A nanobody against a YdhG-like domain

Our starting design is a nanobody that lays all three binding loops, CDR1 to CDR3, against a largely helical face of its target, a YdhG-like domain-containing protein.

Here is the target: MAAPKTRPTNQDVTAFLDGVEPPRRRVEGHALRALMERVTQQPGVMWGPTMVGFGSTLYTNTLGTHTWFDVGFSPRKPAMTIYGVHNGYEPVNPLLTQLGPHTTGKSCLYVNRLEDIDLDVLERLISDAWKSVNG

And here is the starting binder: EVQLVESGGRLVRTGGSLRLSCAASGLTSSDYLMSWFRQAPGKEREVVADITGSGGPTWHADFVKGRFTISRDNAKNTVYLQMNSLKPEDTAVYYCARFSIEGRRLARHWGQGTQVTVSS

Predicted structure:
């Protein structure tokens, strides 16, 4: 899969999600969009070809000043990828032990089926992450 | 309230065919996923096939691809699993499941299951 783009686009999130395959990821994508819009009170925006992001934060590195979304997700065939909740550079939120089946990457969660996890716990994890950046 | 009722499971011979039905009631939202799962004795439950509530795209697990077909009749709120070229390895309890958003919460519903037994 190509690397994600680092900036928001004008691509229609609904049209993207309606075209996602397999059908499990399509339904899960709409569910996560609704959940994250509720928690963040922000609309989802496409970032690169496959990521739906919420909010944005500036950061600066040796290549200049850039933006990145604060929480988001990307529907992928093997798993739903959830961004902003896990950051290997920061203390682990203890609610992760209550979430249910998942794995972690450096800065994301991977969930094979949303129906296998506790979505109230996920919502709390997203809320904690959002507040840590925005409030 | 959502209710899922499976039917059609029975004993069939290897190579035979069978159609399972799952009658759903309670919700009319198009933003849901209907699935067939199966669980053989001593094994974990596994997803067999998925279909969206609108009756659009489908997905089938590799171990049933080409042999099983999920479909639905929206007028009857019924999902089907057509099972062809059955093998003894297909012996399992088959469950219908629904994954949906109801209000602000994700909802998961399971049927009671229907037994399929494939004799050699």
């Amino acid at each position: 899969m190509a690397a994600p783009k680092t900036r928001p686009t004008n691509q229609d999130v609904t049209a993207f999600l309606d075209g996602v395959e397999p059908p499990r990821r399509r339904v899960e994508g709409h569910a996560l969009r609704a959940l994250m819009e509720r928690v963040t009170q922000q609309p989802g925006v496409m970032w690169g070809p496959t990521m739906v992001g919420f909010g944005s934060t500036l950061y600066t590195n040796t290549l200049g000043t850039h933006t990145w979304f604060d929480v988001g997700f990307s529907p992928r065939k093997p798993a739903m990828t959830i961004y902003g909740v896990h950051n290997g550079y920061e203390p682990v939120n203890p609610l992760l032990t209550q979430l249910g089946p998942h794995t972690t990457g450096k800065s994301c969660l991977y969930v094979n089926r949303l129906e296998d996890i506790d979505l109230d716990v996920l919502e709390r994890l997203i809320s904690d992450a959002w507040k840590s950046v925005n409030g | 309230e959502v209710q899922l009722v499976e039917s059609g499971g029975r004993l069939v011979r290897t190579g035979g065919s069978l159609r399972l039905s799952c009658a759903a009631s309670g919700l009319t939202s198009s933003d849901y996923l209907m699935s067939w799962f199966r669980q053989a004795p001593g094994k974990e439950r596994e997803v067999v096939a998925d279909i969206t509530g609108s009756g659009g795209p489908t997905w089938h697990a590799d171990f049933v691809k080409g042999r099983f077909t999920i479909s639905r009749d929206n007028a009857k709120n019924t999902v089907y699993l057509q099972m062809n070229s059955l093998k003894p390895e297909d012996t399992a309890v088959y469950y219908c499941a629904r994954f949906s958003i109801e209000g602000r919460r994700l909802a998961r519903h399971w049927g009671q299951g229907t037994q399929v037994t494939v004799s050699s």

Every structure and every effect on binding here is computed from a model of the interface, and none is measured. Residues are numbered sequentially along each chain, with no antibody scheme.

From CDR1 and CDR2, the binder's Leu33, Thr52, Pro57 and Trp59 gather around target Pro23, while Asp50 forms a salt bridge with target Arg24. In CDR3, Phe99, Ile101 and Leu106 supply nonpolar packing, and Arg104, Arg105 and Arg108 reach the target's Arg38, Asp120 and Glu115, respectively. Each step mutates the best design so far, which we call the template, and is judged against it.

Applied to the starting binder, p.Ala107Val is predicted to be detrimental to binding. Ala107, in CDR3, has no consistent contact with the target, and the variant cannot be placed reliably, so contacts do not explain the loss. We keep the starting template.

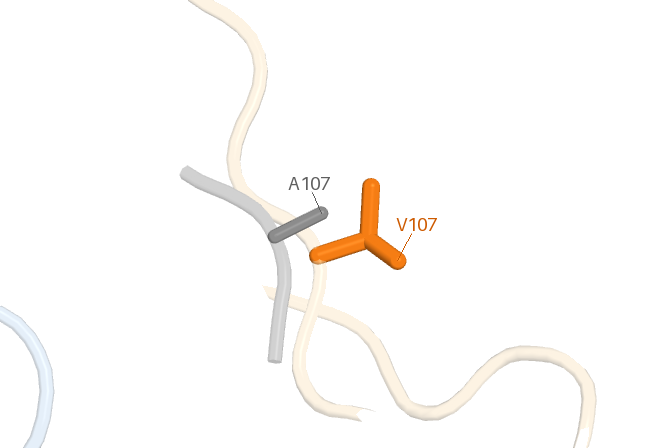
The mutation p.Ala107Val, with the old side chain gray and the new one orange; target residues, blue in these close-ups, are too distant to appear here. Only one of the repeated predictions is pictured each time, with dashes for its possible hydrogen bonds; the description keeps to bonds found in a majority of the models.

Should the binder carry p.Tyr32Ser and p.Phe99Arg, its predicted affinity falls sharply. Tyr32, in CDR1, only grazes target Val27, but Phe99 rests against the target's Val27, Glu28, Leu114 and Glu115. A charge may sit badly on that partly nonpolar patch, though we have no trustworthy pose and cannot separate the two mutations.

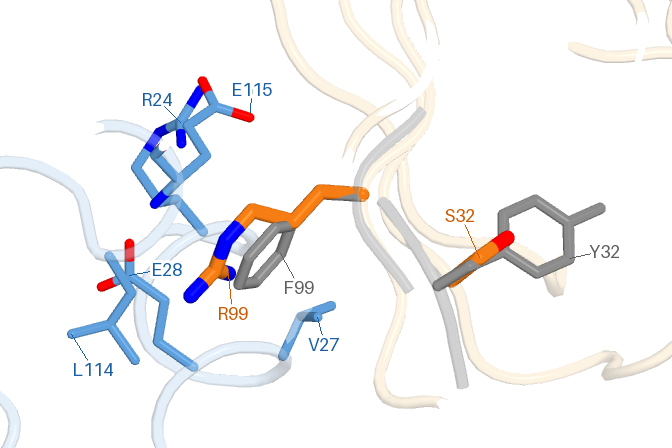
The mutations p.Tyr32Ser and p.Phe99Arg, laid onto the earlier pose, with target Arg24, Val27, Glu28, Leu114 and Glu115.

Incorporating p.Asp50Met is expected to reduce affinity greatly. Methionine is uncharged and cannot replace the salt bridge from CDR2 to target Arg24. The variant finds no convincing position on the target, which suggests that this charge pair helps to anchor the template.

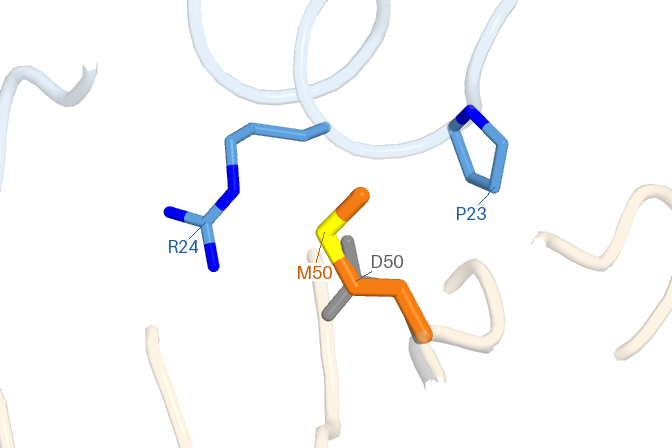
The mutation p.Asp50Met, laid onto the earlier pose, with target Pro23 and Arg24.

The binder with p.Arg105Tyr is a weaker predicted hit than the template. Arg105 pairs with target Asp120, and tyrosine has no positive charge to offer that carboxylate. The missing salt bridge is the likely cause, although the new pose is uncertain.

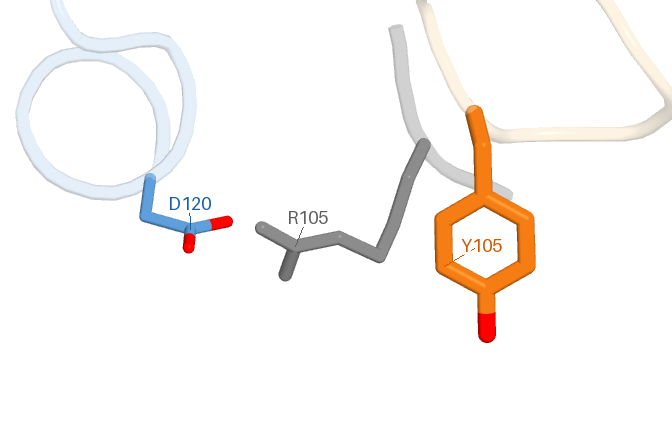
The mutation p.Arg105Tyr beside target Asp120.

Applied together, p.Tyr32Trp and p.Arg104Asp are predicted to harm binding. Arg104 lies against target Arg38 and hydrogen-bonds to it through the backbone. With two positive charges so close, an acid looks attractive, yet no dependable pose emerges. Aspartate may be too short to keep the packing, or tryptophan too bulky near target Val27.

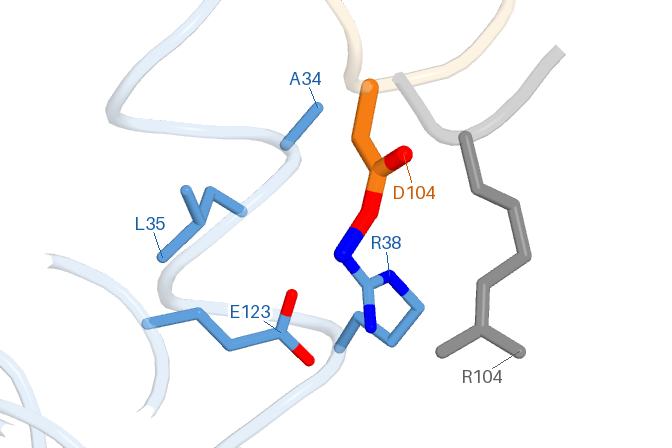
The mutation p.Arg104Asp with target Ala34, Leu35, Arg38 and Glu123.

Should the binder carry p.Phe99Tyr, its computed affinity falls. The only addition is a hydroxyl, on a ring whose neighbours include target Val27 and Leu114. Burying that polar group or making room for it may be costly, but the variant's placement is too doubtful to tell.

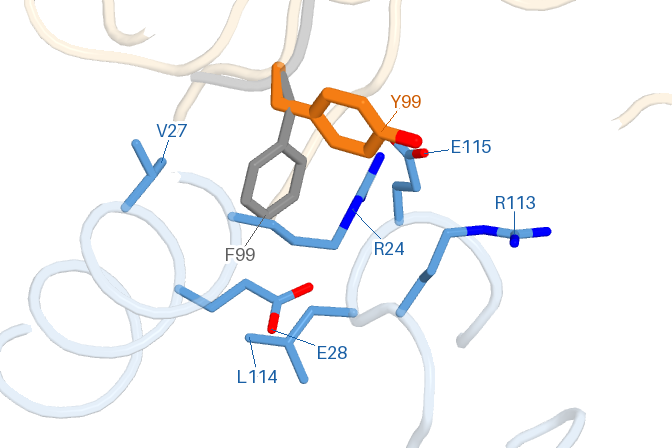
The mutation p.Phe99Tyr, laid onto the earlier pose, with target residues including Val27, Glu28, Leu114 and Glu115.

Incorporating p.Asp50Gln is predicted to cut affinity severely. Glutamine can hydrogen-bond but cannot form a salt bridge with target Arg24, and again the pose is unsettled. With both a polar and a nonpolar replacement faring so poorly, we can infer that aspartate's charge, and perhaps its short length, matters here.

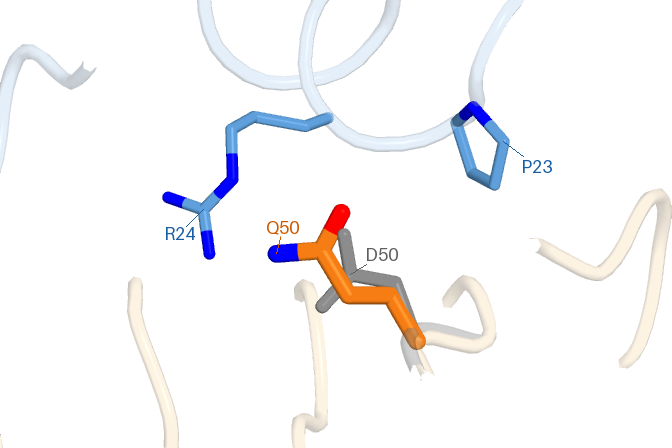
The mutation p.Asp50Gln, laid onto the earlier pose, with target Pro23 and Arg24.

With p.Arg108Asn, the binder is modelled as a much weaker hit than the template. Arg108 lies along target Glu115 and hydrogen-bonds to its backbone. Asparagine gives up both reach and charge, either of which could matter, and we get no reliable picture of its contacts.

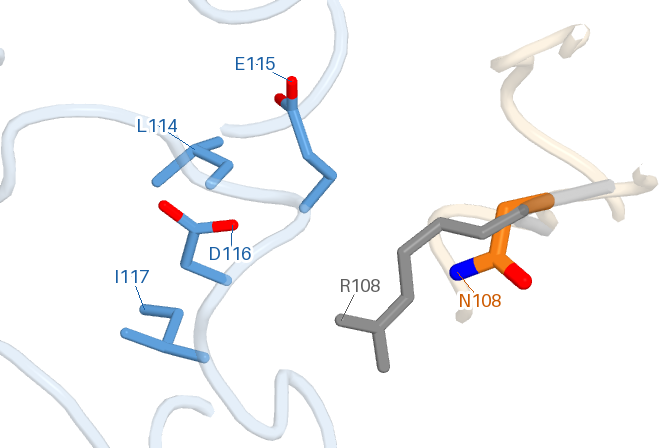
The mutation p.Arg108Asn with target Leu114, Glu115, Asp116 and Ile117.

At the same position, p.Arg108Tyr is predicted to be detrimental, though less so. A large ring might preserve some packing against target Glu115 while still lacking arginine's charge, but without a secure pose that remains a guess. The starting design is still our template.

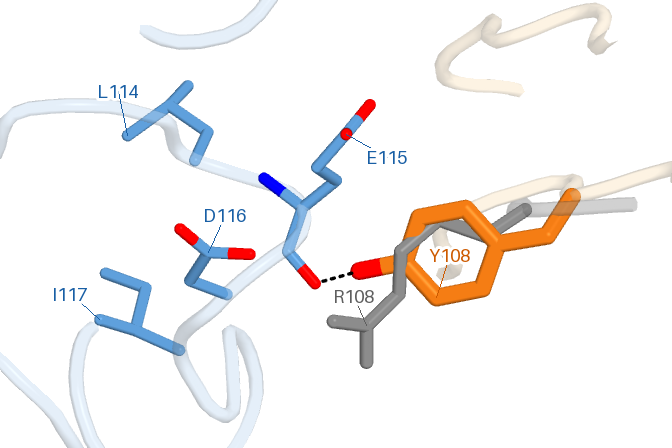
The mutation p.Arg108Tyr with target Leu114, Glu115, Asp116 and Ile117.

Should the binder carry p.Pro57Gly and p.Phe99Leu, its predicted affinity rises, and this becomes the template. Both new residues touch less of the target. Pro57 presses on target Pro23 and Arg26 where Gly57 only brushes them, and Leu99 keeps just target Glu115 from the phenylalanine's patch.

Elsewhere, binder Leu33 leaves target Val27, and the backbone hydrogen bonds involving Arg104 and Arg108 disappear. Those two arginines now form salt bridges with target Glu123 and Glu115, respectively. Smaller residues may let the loops settle into better charge pairing, though neither mutation can claim the gain alone.

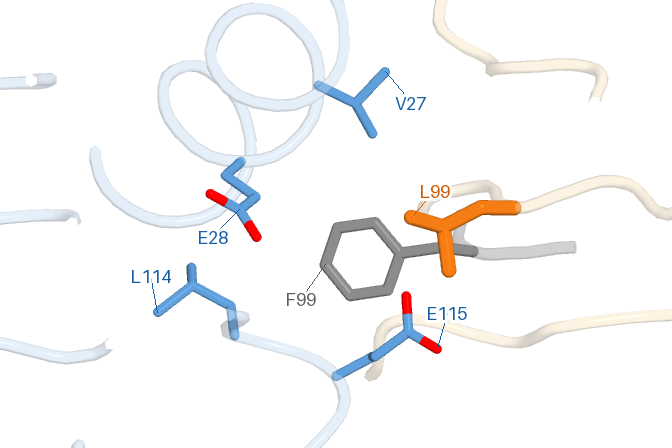
The mutation p.Phe99Leu with target Val27, Glu28, Leu114 and Glu115.

Incorporating p.Leu99Asn and p.Arg108Met is expected to reduce affinity steeply. Both original residues hold target Glu115, the leucine by packing and the arginine by charge. Methionine would relieve a possible repulsion from target Arg113, but weakening both holds probably outweighs that. The variant has no reliable pose.

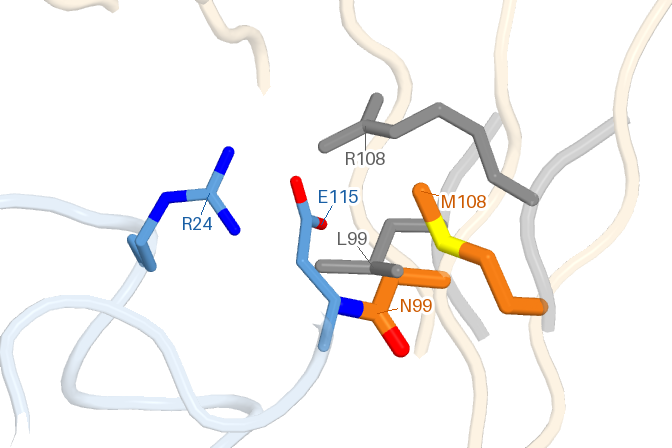
The mutations p.Leu99Asn and p.Arg108Met with target Arg24 and Glu115.

The binder with p.Arg104Phe and p.Leu106Phe is a far weaker predicted hit than the template. Both rings find partners: Phe104 meets target Ala34, Leu35 and Arg38, and Phe106 meets target Leu114, Glu115 and Leu119. However, the salt bridge to target Glu123 is gone, position 106 leaves target Ala31, and binder Ile101 loses target His30. Aromatic packing apparently does not repay those losses.

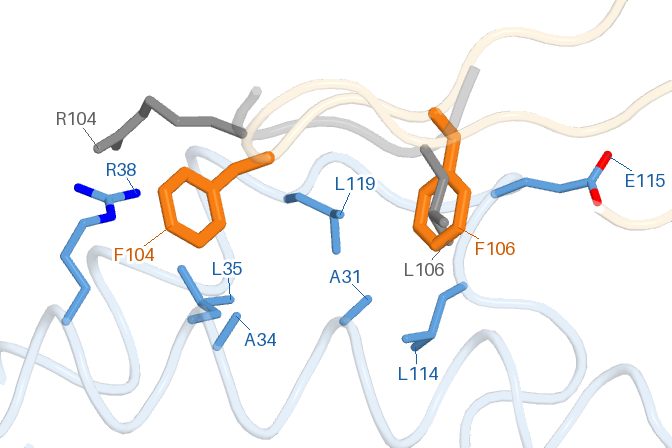
The mutations p.Arg104Phe and p.Leu106Phe with target residues including Ala31, Ala34, Arg38, Leu114 and Leu119.

Applied to the template, p.Gly57Val is predicted to be highly detrimental. Gly57 hardly reaches target Pro23 and Arg26, so there is little direct contact to lose, yet the variant cannot be positioned with confidence. CDR2 may need the space or backbone freedom that glycine provides and a branched valine takes away.

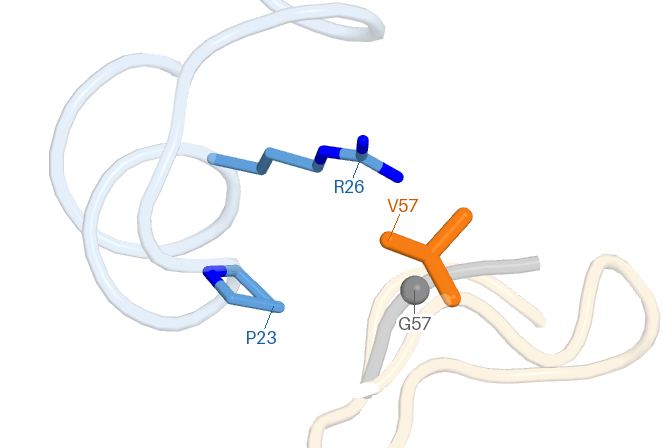
The mutation p.Gly57Val with target Pro23 and Arg26.

Should the binder carry p.Ser100Ala, its modelled affinity rises, and we carry the mutation forward. Neither serine nor alanine at this CDR3 position touches the target consistently, so contacts leave the gain unexplained. An effect on the loop's own shape is possible.

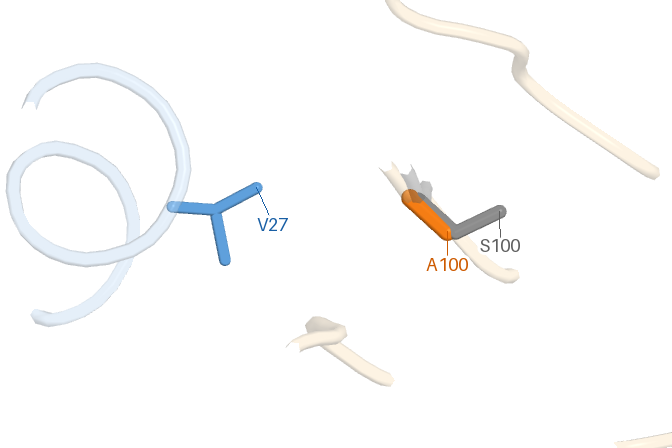
The mutation p.Ser100Ala with target Val27.

Incorporating p.Arg104His and p.Arg108Gln is predicted to reduce affinity. His104 makes a backbone hydrogen bond to target Arg38, and Gln108 rests on target Glu115 and bonds to its backbone. The binder shifts, bringing Leu33 onto target Val27 and framework Phe37 onto target Arg113 and Glu115. These additions seem worth less than the lost salt bridges to target Glu123 and Glu115.

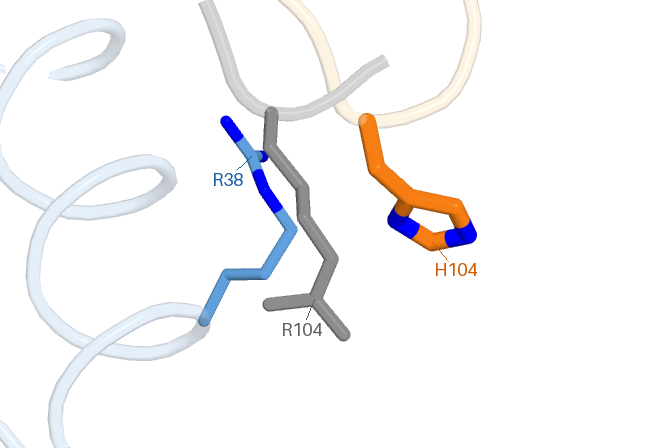
The mutation p.Arg104His beside target Arg38, with the old binder laid onto the new pose.

With p.Leu33Met and p.Gly57Leu, the binder is computed to be a much weaker hit than the template. Met33 keeps leucine's contacts with target Pro23 and Arg24, Leu57 reaches target Glu21 and Pro23, and binder Asp50 also gains contact with that proline. Added packing does not explain a loss. The result echoes valine at position 57, though methionine may share the blame.

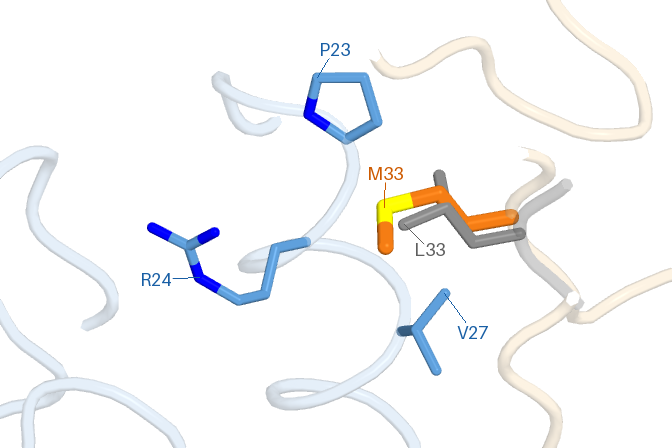
The mutation p.Leu33Met with target Pro23, Arg24 and Val27.

Applied to this binder, p.Arg108Ile is predicted to impair binding. Isoleucine trades the salt bridge for packing against target Glu115 and Leu119, and the pose moves. Binder Phe37 meets target Arg113 and Glu115, and Leu33 gains target Val27, but Leu33 and Trp59 leave target Pro23 and Arg104 loses target Glu123. Arg108 thus appears to help keep the whole interface in register.

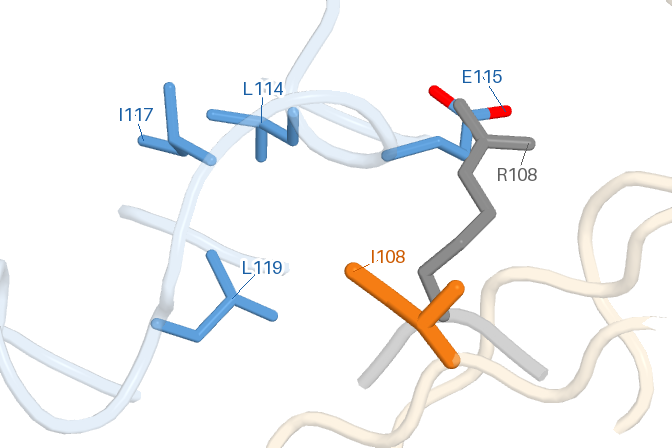
The mutation p.Arg108Ile with target Leu114, Glu115, Ile117 and Leu119, the old binder laid onto the new pose.

Should the binder carry p.Thr52Ser and p.Ile101Leu, its predicted affinity rises, and both join the template. In CDR2, Thr52 simply leans on target Arg26, whereas Ser52 hydrogen-bonds to it. In CDR3, Ile101 touches target His30 and Ala31, and Leu101 keeps only the alanine. The hydrogen bond is a plausible source of the gain, but this step does not isolate it.

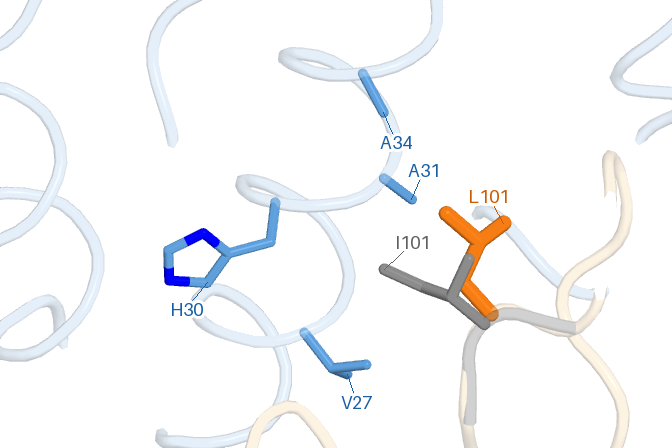
The mutation p.Ile101Leu with target Val27, His30, Ala31 and Ala34.

That gives us the best design overall, carrying p.Thr52Ser, p.Pro57Gly, p.Phe99Leu, p.Ser100Ala and p.Ile101Leu. It is predicted to bind far better than the start, and its interface is modelled with confidence.

Here is its sequence: EVQLVESGGRLVRTGGSLRLSCAASGLTSSDYLMSWFRQAPGKEREVVADISGSGGGTWHADFVKGRFTISRDNAKNTVYLQMNSLKPEDTAVYYCARLALEGRRLARHWGQGTQVTVSS

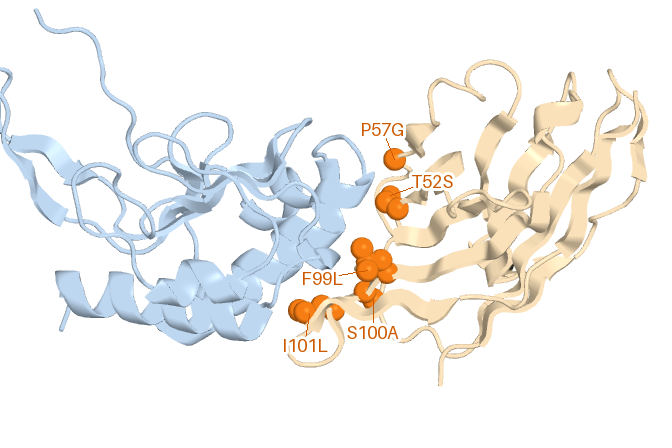
The final complex, with the target pale blue, the binder pale orange and the side chains that differ from the start as orange spheres.

So what does this target want? The predictions favor arginines at binder positions 104 and 108, long and positive enough to pair with target Glu123 and Glu115, even with target Arg38 nearby. Alongside them, they favor leucines at 99, 101 and 106, which together cover target Ala31, Leu114 and Glu115, and alanine at 100.

In the other loops, the favored binder has Leu33 and Trp59 as nonpolar cover around target Pro23, and Asp31 against target His30. Its Ser52 and the backbone of its Ser54 hydrogen-bond to target Arg26, with a small, flexible glycine at 57. The predictions also support keeping Asp50 and Arg105, since replacing either sets the starting design back, although their salt bridges are not among the final design's main contacts.

What the predictions disfavor is a neutral residue at binder position 50, valine or leucine at 57, a polar or charged side chain at 99, and trading the arginines at 104 and 108 for extra packing, with the caution that some of this rests on paired mutations. On this surface, they favor well-placed charges and modestly sized nonpolar side chains over added bulk.